Side-chain changes in a minibinder against a bacterial PAS fold-4 domain-containing protein

Target sequence: MTADELRVVTEVPFLFWVKDQTGVYLWGNRKICQLAGDDVTGKTDRELPWSNNADALKAADDRVFSSGKPEYLQEYVDKSSCGEATLSVCKWLDEFEGRDCCFGISFIVDSQ

Starting binder, 77 residues: MIDLEEILKEDKKNPDVLLARILFKIYQPYKEAVKENYKDEEEIEEELEEFLEKISEQFGNAYKKPIKLFEKIIKNQ

The two are predicted to dock like this:
Amino acid sequence: MTADELRVVTEVPFLFWVKDQTGVYLWGNRKICQLAGDDVTGKTDRELPWSNNADALKAADDRVFSSGKPEYLQEYVDKSSCGEATLSVCKWLDEFEGRDCCFGISFIVDSQ
Amino acid sequence: MIDLEEILKEDKKNPDVLLARILFKIYQPYKEAVKENYKDEEEIEEELEEFLEKISEQFGNAYKKPIKLFEKIIKNQ
Repeated sequence: MTADELRVVTEVPFLFWVKDQTGVYLWGNRKICQLAGDDVTGKTDRELPWSNNADALKAADDRVFSSGKPEYLQEYVDKSSCGEATLSVCKWLDEFEGRDCCFGISFIVDSQ
Repeated sequence: MIDLEEILKEDKKNPDVLLARILFKIYQPYKEAVKENYKDEEEIEEELEEFLEKISEQFGNAYKKPIKLFEKIIKNQ
């Protein structure tokens, strides 16, 4: 997939994002950028409001890269534009711009 | 009924087809991960049905055509 192709899902009502193997966001839709209060492109989770949770988020990403298998889990962020939130998350590998990347879809299942 | 192979070969410039293909690329790993996460076939079916309902509800009328195409793709698997 390419960034141009993903433009059709920019406005979908769920979080959709792509990270490289180092944890850098290569692309994020409107929903994840709204949750971050900023464009996520070029940033890691340590550079976003939920930086306290970055290690846990990366550990799940790393499992996907090492196993090659998708993961279905709940993830927690302690700080976002919506306050703290619990997310239902699916992560998987697919090609983005000719590179193997971690794709993710997330739904907010609880926020305060 | 629309031929699934013809749908998957359709020009990437059609935004409804492209969105349906992207939803399918999400659904495949989602289904795989859910099957690994649950042991009971009934729990797996419930989780997949909830995902499809959530997608259908959240998209609303603005995405009706690509959602319908996506649903056809997954039913023909």

The target site comprised a helical stretch (Glu5 to Val9), a loop (Glu11 to Phe14), and a largely hydrophobic strand surface (Phe16, Tyr72, Cys90, Trp92, Ile105, Phe107) bordered by Pro70. Two binder helices lay against it. Nothing was measured in the laboratory; all structures and outcomes were computed predictions. Each variant was built on the baseline, the best design up to that point. Below, changed residues are the binder's and their contact partners are the target's.

1. Phe51 to Met and Phe59 to Asn, in helix 2, accompanied Tyr63 to Lys in the following loop. Phe51 had contacted Ile105 and Phe107, Phe59 had covered Val12, Pro13 and Phe14, and Tyr63 had grazed Glu11 and Val12. With these changes, the complex was predicted to be less stable. Met51 kept only Phe107 and Asn59 merely brushed Glu11. Lys63 hydrogen-bonded to the Val8 backbone, apparently too little to offset the lost hydrophobic cover.

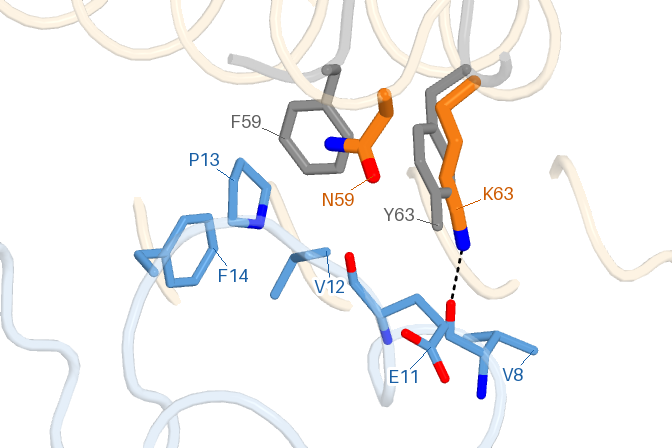
Phe59 to Asn and Tyr63 to Lys near target Val8 and Glu11 to Phe14, with old side chains gray, new ones orange and target residues blue. Here and below, any dashes link polar atoms that lie close in one sampled model; some don't hold up in repeat predictions, and the text doesn't count them.

2. Glu47 to Trp and Gln58 to His altered helix 2, where Glu47 had hydrogen-bonded to Tyr72 and Gln58 had met Pro13 and Phe107. The prediction placed this variant below the baseline. Trp47 found no stable partner, and His58 reached Pro13 and the Glu11 backbone. Binder Phe51 lost Ile105 and Phe107, suggesting that helix 2 sat less well on the strands.

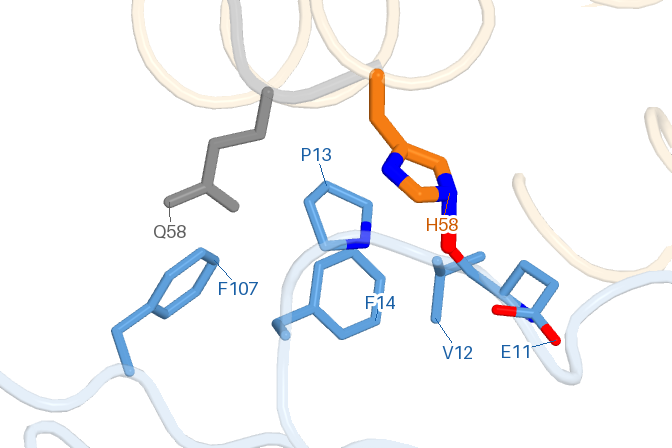
Gln58 to His with target Glu11, Pro13 and Phe107.

3. Leu18 to Arg and Ala33 to Lys fell in helix 1. Leu18 had touched Glu5 and Val8, and Ala33 had rested against Pro70, Glu71 and Tyr72. The variant was predicted to bind far worse. No reliable pose emerged; a long, charged lysine may not have fitted the space that held alanine.

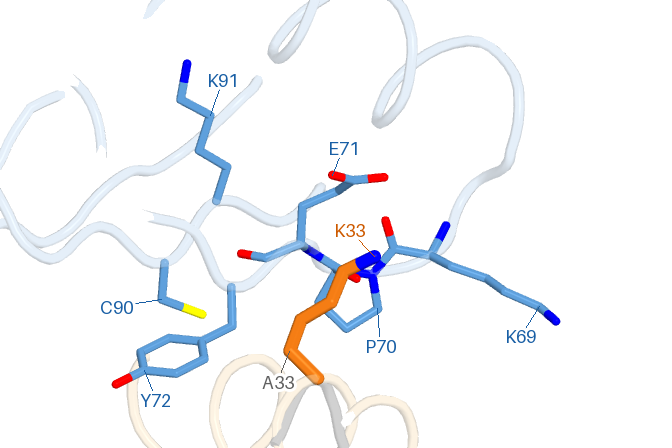
Ala33 to Lys, overlaid on the earlier pose, with target Pro70, Glu71 and Tyr72.

4. Leu18 to Phe was paired with Ile26 to Ala. Leu18 had adjoined Glu5 and Val8, while Ile26, midway along helix 1, had nestled among Phe14, Phe16, Trp92 and Ile105. A much less stable complex was predicted. The binder could not be placed with confidence, plausibly because alanine left that hydrophobic pocket unfilled, although Phe18 may have contributed.

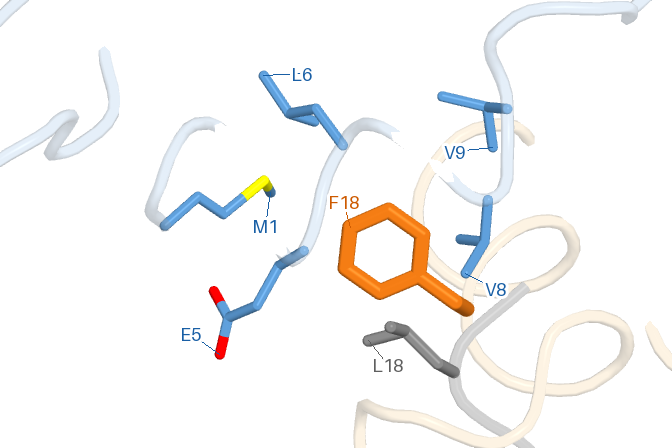
Leu18 to Phe with target Glu5, Val8 and Val9.

5. Lys12 to Arg, Leu18 to Ile and Glu47 to Ala were combined. Lys12, in a loop, had formed a salt bridge with Glu5, Leu18 had contacted Glu5 and Val8, and Glu47 had hydrogen-bonded to Tyr72. The computed result was about level with the baseline. Ile18 kept both partners, whereas Arg12 and Ala47 had none, suggesting that the two polar links were dispensable.

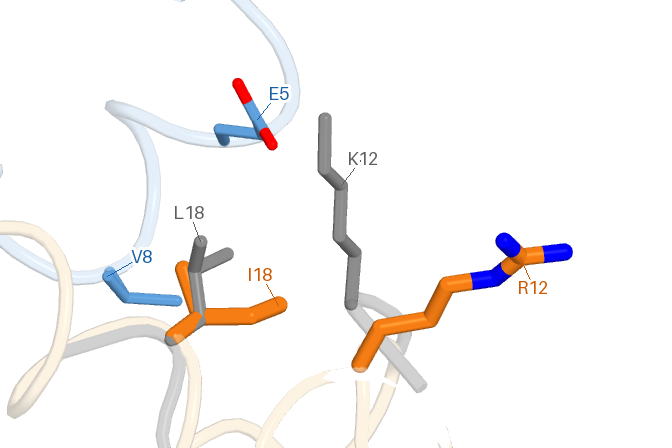
Leu18 to Ile and Lys12 to Arg with target Glu5 and Val8.

6. Tyr30 to Arg and Lys54 to Phe changed one residue in each helix. Tyr30 had lain against Tyr72 and Cys90, and Lys54 against Phe107. Predicted binding was far weaker. Phe54 kept Phe107, but Arg30 lost Cys90, and binder Glu32 and Ala33 left Pro70. A charge on this hydrophobic patch probably unsettled helix 1.

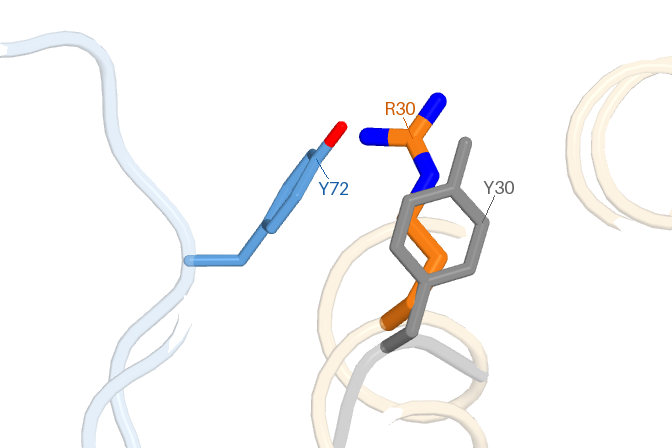
Tyr30 to Arg beside target Tyr72, with the old binder overlaid on the new pose.

7. Tyr30 to Leu, Tyr38 to Phe and Gln58 to Arg came together. Tyr30 had contacted Tyr72 and Cys90, Tyr38 in the interhelical loop had skimmed Tyr72, and Gln58 had met Pro13 and Phe107. The complex was expected to be about as stable as before. Phe38 made no lasting contact and Arg58 kept only Pro13. Leu30 retained both partners, so an aromatic ring seemed unnecessary there.

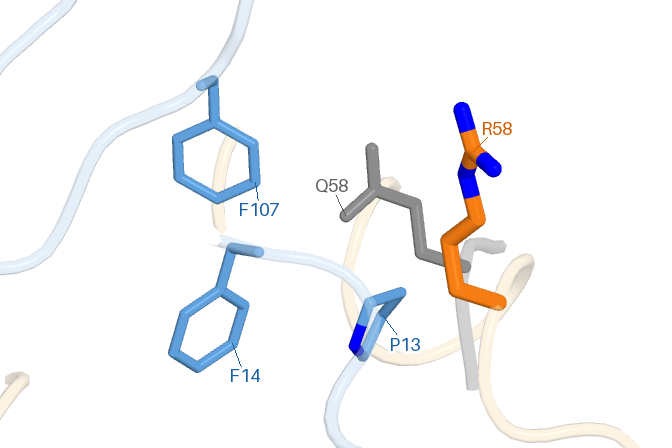
Gln58 to Arg with target Pro13, Phe14 and Phe107.

8. Lys12 to Ile replaced the salt-bridge partner of Glu5, and Val34 to Ala shortened a helix 1 residue touching Tyr72. Modelling placed the pair below the baseline. Neither new residue held a contact, and binder Lys25 switched from Asp94 to Glu5. Since variant 5 had tolerated losing the Lys12 bridge, reduced packing on Tyr72 was the likelier cause.

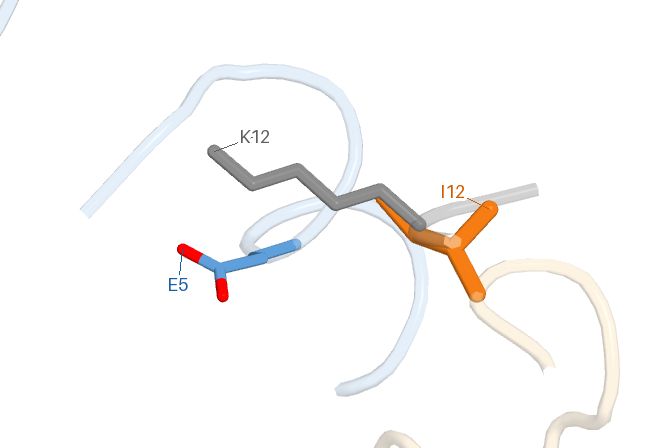
Lys12 to Ile beside target Glu5.

9. Ile26 to Met and Phe59 to Ile exchanged hydrophobic residues. Ile26 had contacted Phe14, Phe16, Trp92 and Ile105, and Phe59 had spanned Val12 to Phe14. The variant was predicted to bind much more weakly. Met26 missed Phe16 and Ile59 reached only Val12, suggesting that shape mattered as well as hydrophobicity at one or both sites.

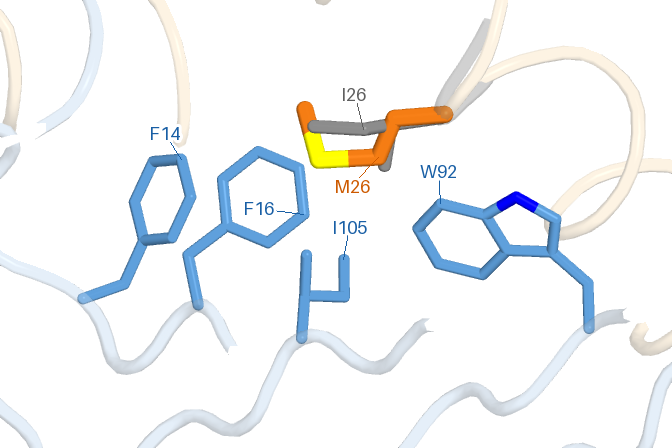
Ile26 to Met with target Phe14, Phe16, Trp92 and Ile105.

10. Leu18 to Lys and Lys54 to Arg replaced residues lying against Glu5 and Val8, and against Phe107, respectively. The modelled complex was more stable, and this variant became the baseline. Lys18 kept Val8 and Arg54 kept Phe107, while binder Leu19 gained Val8 and Tyr38 gained Tyr72. The added packing may have helped, but other contacts were lost and neither change was isolated.

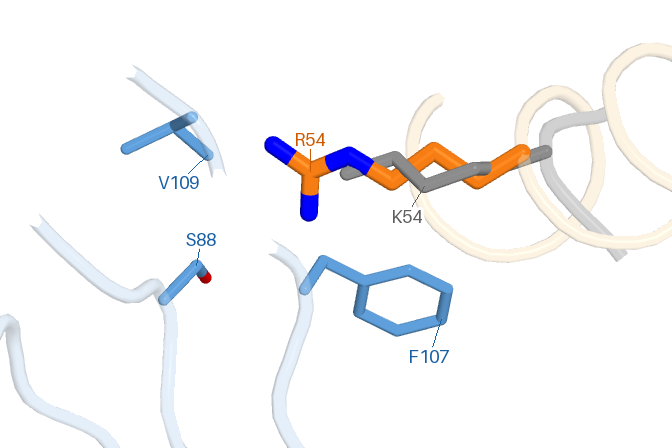
Lys54 to Arg with target Ser88, Phe107 and Val109.

11. Leu23 to Val and Tyr30 to Phe trimmed two helix 1 residues. Leu23 had touched Phe14, and Tyr30 had touched Tyr72 and Cys90. The computed outcome fell below the baseline. Phe30 kept both partners, though binder Tyr38 and Glu47 stopped packing against Tyr72. Val23 no longer reached Phe14, a plausible source of the decline.

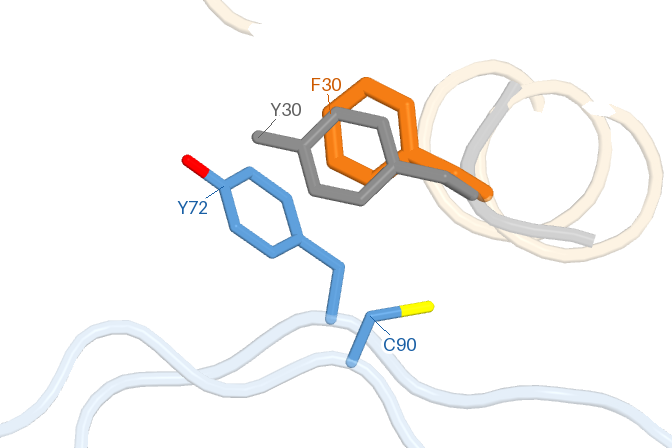
Tyr30 to Phe with target Tyr72 and Cys90.

12. Leu19 to Glu and Lys25 to Arg also lay in helix 1, where Leu19 had covered Val8 and Val12 and Lys25 had touched Met1. Weaker binding was predicted. Arg25 kept Met1 and formed a salt bridge with Asp94, but Glu19 lost Val12, and the pose shifted, drawing binder Leu23 and Ile26 off Phe14. A carboxylate was probably ill suited to the two valines.

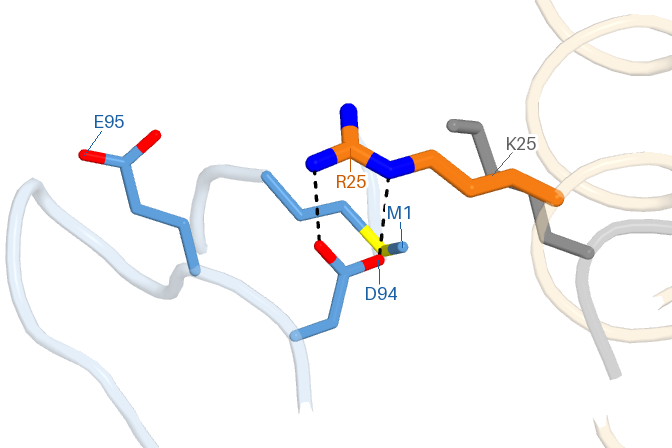
Lys25 to Arg with target Met1, Asp94 and Glu95.

13. Ile22 to Met and Phe59 to Met affected one helix each. Ile22 had contacted Val9, and Phe59 had covered Val12 to Phe14. The complex was predicted to gain stability, and both changes were carried forward. Met22 reached Met1 and Glu5. Met59 kept all three loop partners, unlike Asn or Ile earlier, perhaps because its long, flexible side chain could follow the loop's contour.

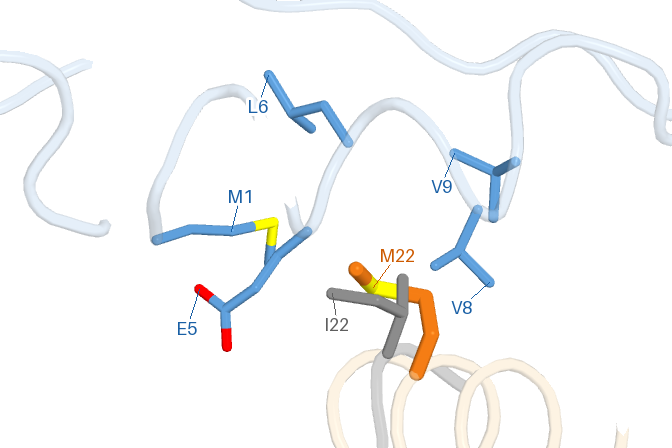
Ile22 to Met with target Met1, Glu5 and Val9.

14. Ile26 to Tyr, Glu32 to Trp and Gln58 to Tyr introduced three aromatic residues. Ile26 had occupied the pocket by Trp92, Glu32 had touched Pro70, and Gln58 had touched Phe107. The prediction put the variant far below the baseline. It yielded no dependable pose. Tyrosine may have overfilled the pocket, though the other changes could share the blame.

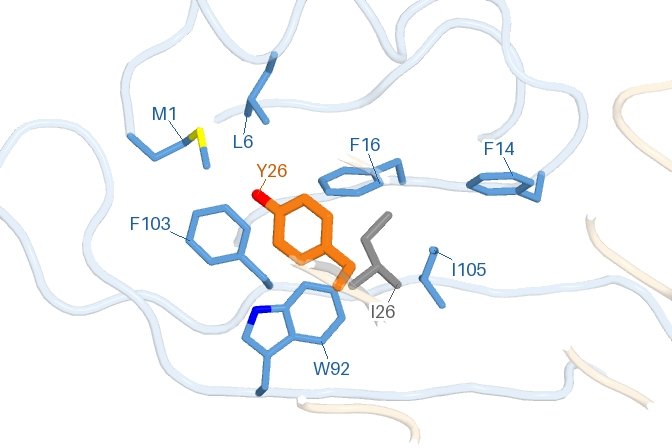
Ile26 to Tyr with target Phe14, Phe16, Trp92 and Ile105.

15. Lys13 to Asp, Tyr30 to Leu and Arg54 to Asn were combined. Lys13, in a loop, had lacked a partner, Tyr30 had contacted Tyr72 and Cys90, and Arg54 had lain against Phe107 and hydrogen-bonded to Ser88. The variant was predicted to bind better and became the baseline. Leu30 kept both partners, while Asp13 and Asn54 had none. These contacts did not explain the gain.

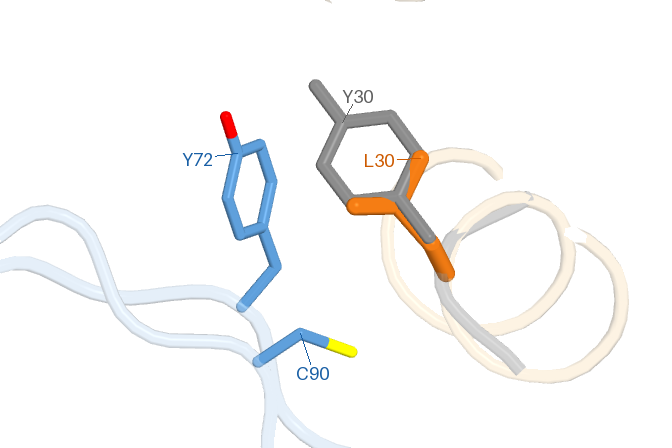
Tyr30 to Leu with target Tyr72 and Cys90.

16. Met22 to Ile, Pro29 to Lys and Asn37 to Gln ran along helix 1. Met22 had contacted Met1, Leu6 and Val8, Pro29 had touched Pro70 and Trp92, and Asn37 had hydrogen-bonded to the Tyr72 backbone. Predicted stability was essentially unchanged. Ile22 met Met1 and Val9, Lys29 kept only Trp92, and Gln37 preserved the hydrogen bond. New salt bridges, from binder Lys25 to Asp94 and binder Glu36 to Lys69, brought no evident net benefit.

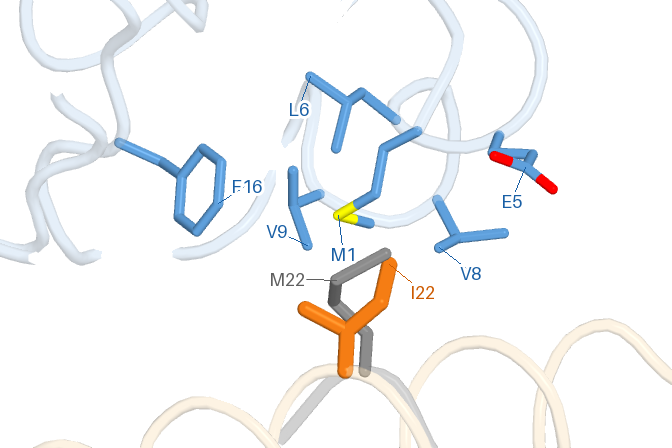
Met22 to Ile with target Met1, Leu6, Val8 and Val9.

17. Val34 to Leu enlarged a residue touching Tyr72, and Glu57 to Asp shortened a helix 2 residue with no regular partner. The computed result lay far below the baseline. Leu34 still met Tyr72 and Asp57 stayed free, but binder Glu47 lost Tyr72 and Tyr63 lost Pro13. Together with variant 8, this suggested a narrow size tolerance at position 34.

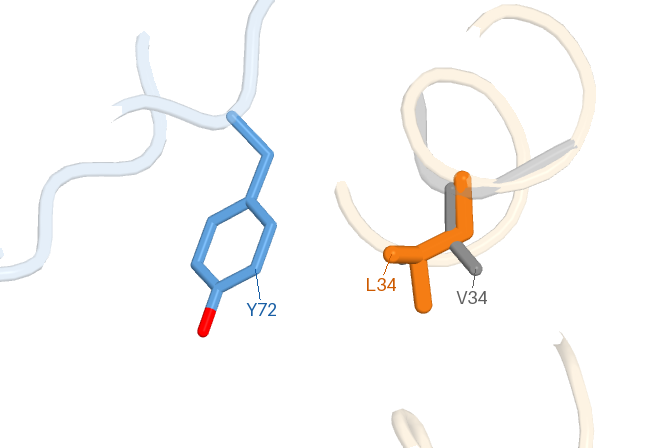
Val34 to Leu beside target Tyr72.

18. Met22 to Ile and Asn37 to Gln were repeated with Pro29 intact. Met22 had contacted Met1, Leu6 and Val8, and Asn37 the Tyr72 backbone. Predicted binding stayed about the same. Ile22 met Leu6 and Val9, and Gln37 kept the hydrogen bond. The similarity to variant 16 implied that Lys29 had mattered little, and the harmless return to Ile22 hinted that Met59 had driven the gain in variant 13.

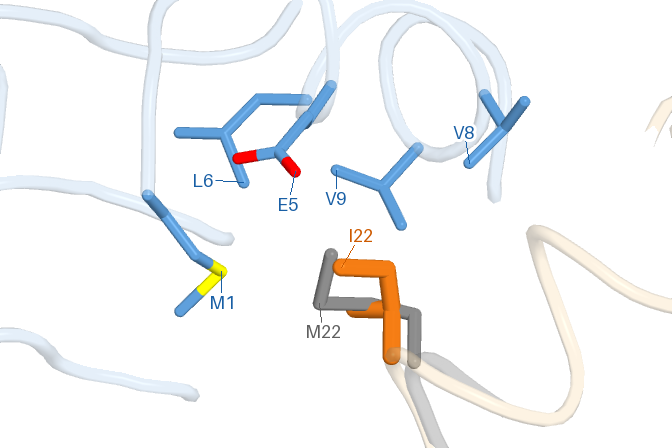
Met22 to Ile with target Leu6, Val8 and Val9.

Variant 15 was the best design overall, with a confidently modelled interface and far better predicted binding than the start. Its net changes were Lys13 to Asp, Leu18 to Lys, Ile22 to Met, Tyr30 to Leu, Lys54 to Asn and Phe59 to Met.

Final binder sequence: MIDLEEILKEDKDNPDVKLARMLFKIYQPLKEAVKENYKDEEEIEEELEEFLENISEQMGNAYKKPIKLFEKIIKNQ

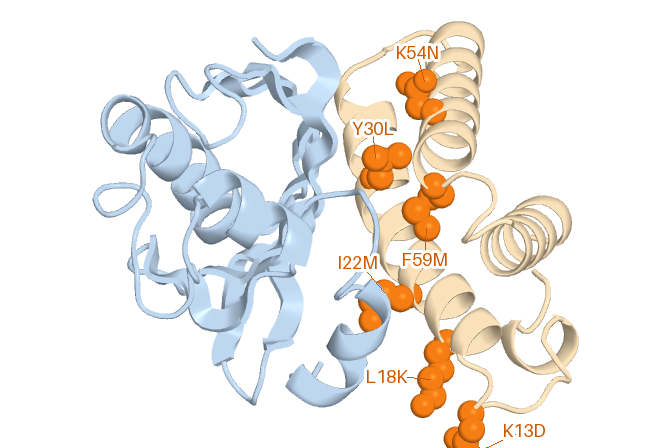
The final complex, with the target pale blue, the binder pale orange and side chains that differ from the start as orange spheres.

The predictions favored a closely fitted, mainly hydrophobic interface, although changes always came in groups and single-residue preferences remain inferences. On helix 1, they favored Ile26 in the pocket by target Phe16, Trp92 and Ile105, Leu19 against target Val8 and Val12, Leu23 against target Phe14, and Met or Ile at position 22. Target Tyr72 was best served by Leu or Tyr at 30, a small Ala33, a mid-sized Val34 and an amide at 37 bonding to its backbone. On helix 2, the favored residues were Phe51 against target Phe107 and Met59 across target Val12 to Phe14. Positions 18 and 54 accepted some polar residues, and added salt bridges offered no clear advantage. The predictions argued against charge at 19, 30 or 33, shorter side chains at 23 or 59, and replacing Ile26 or Val34.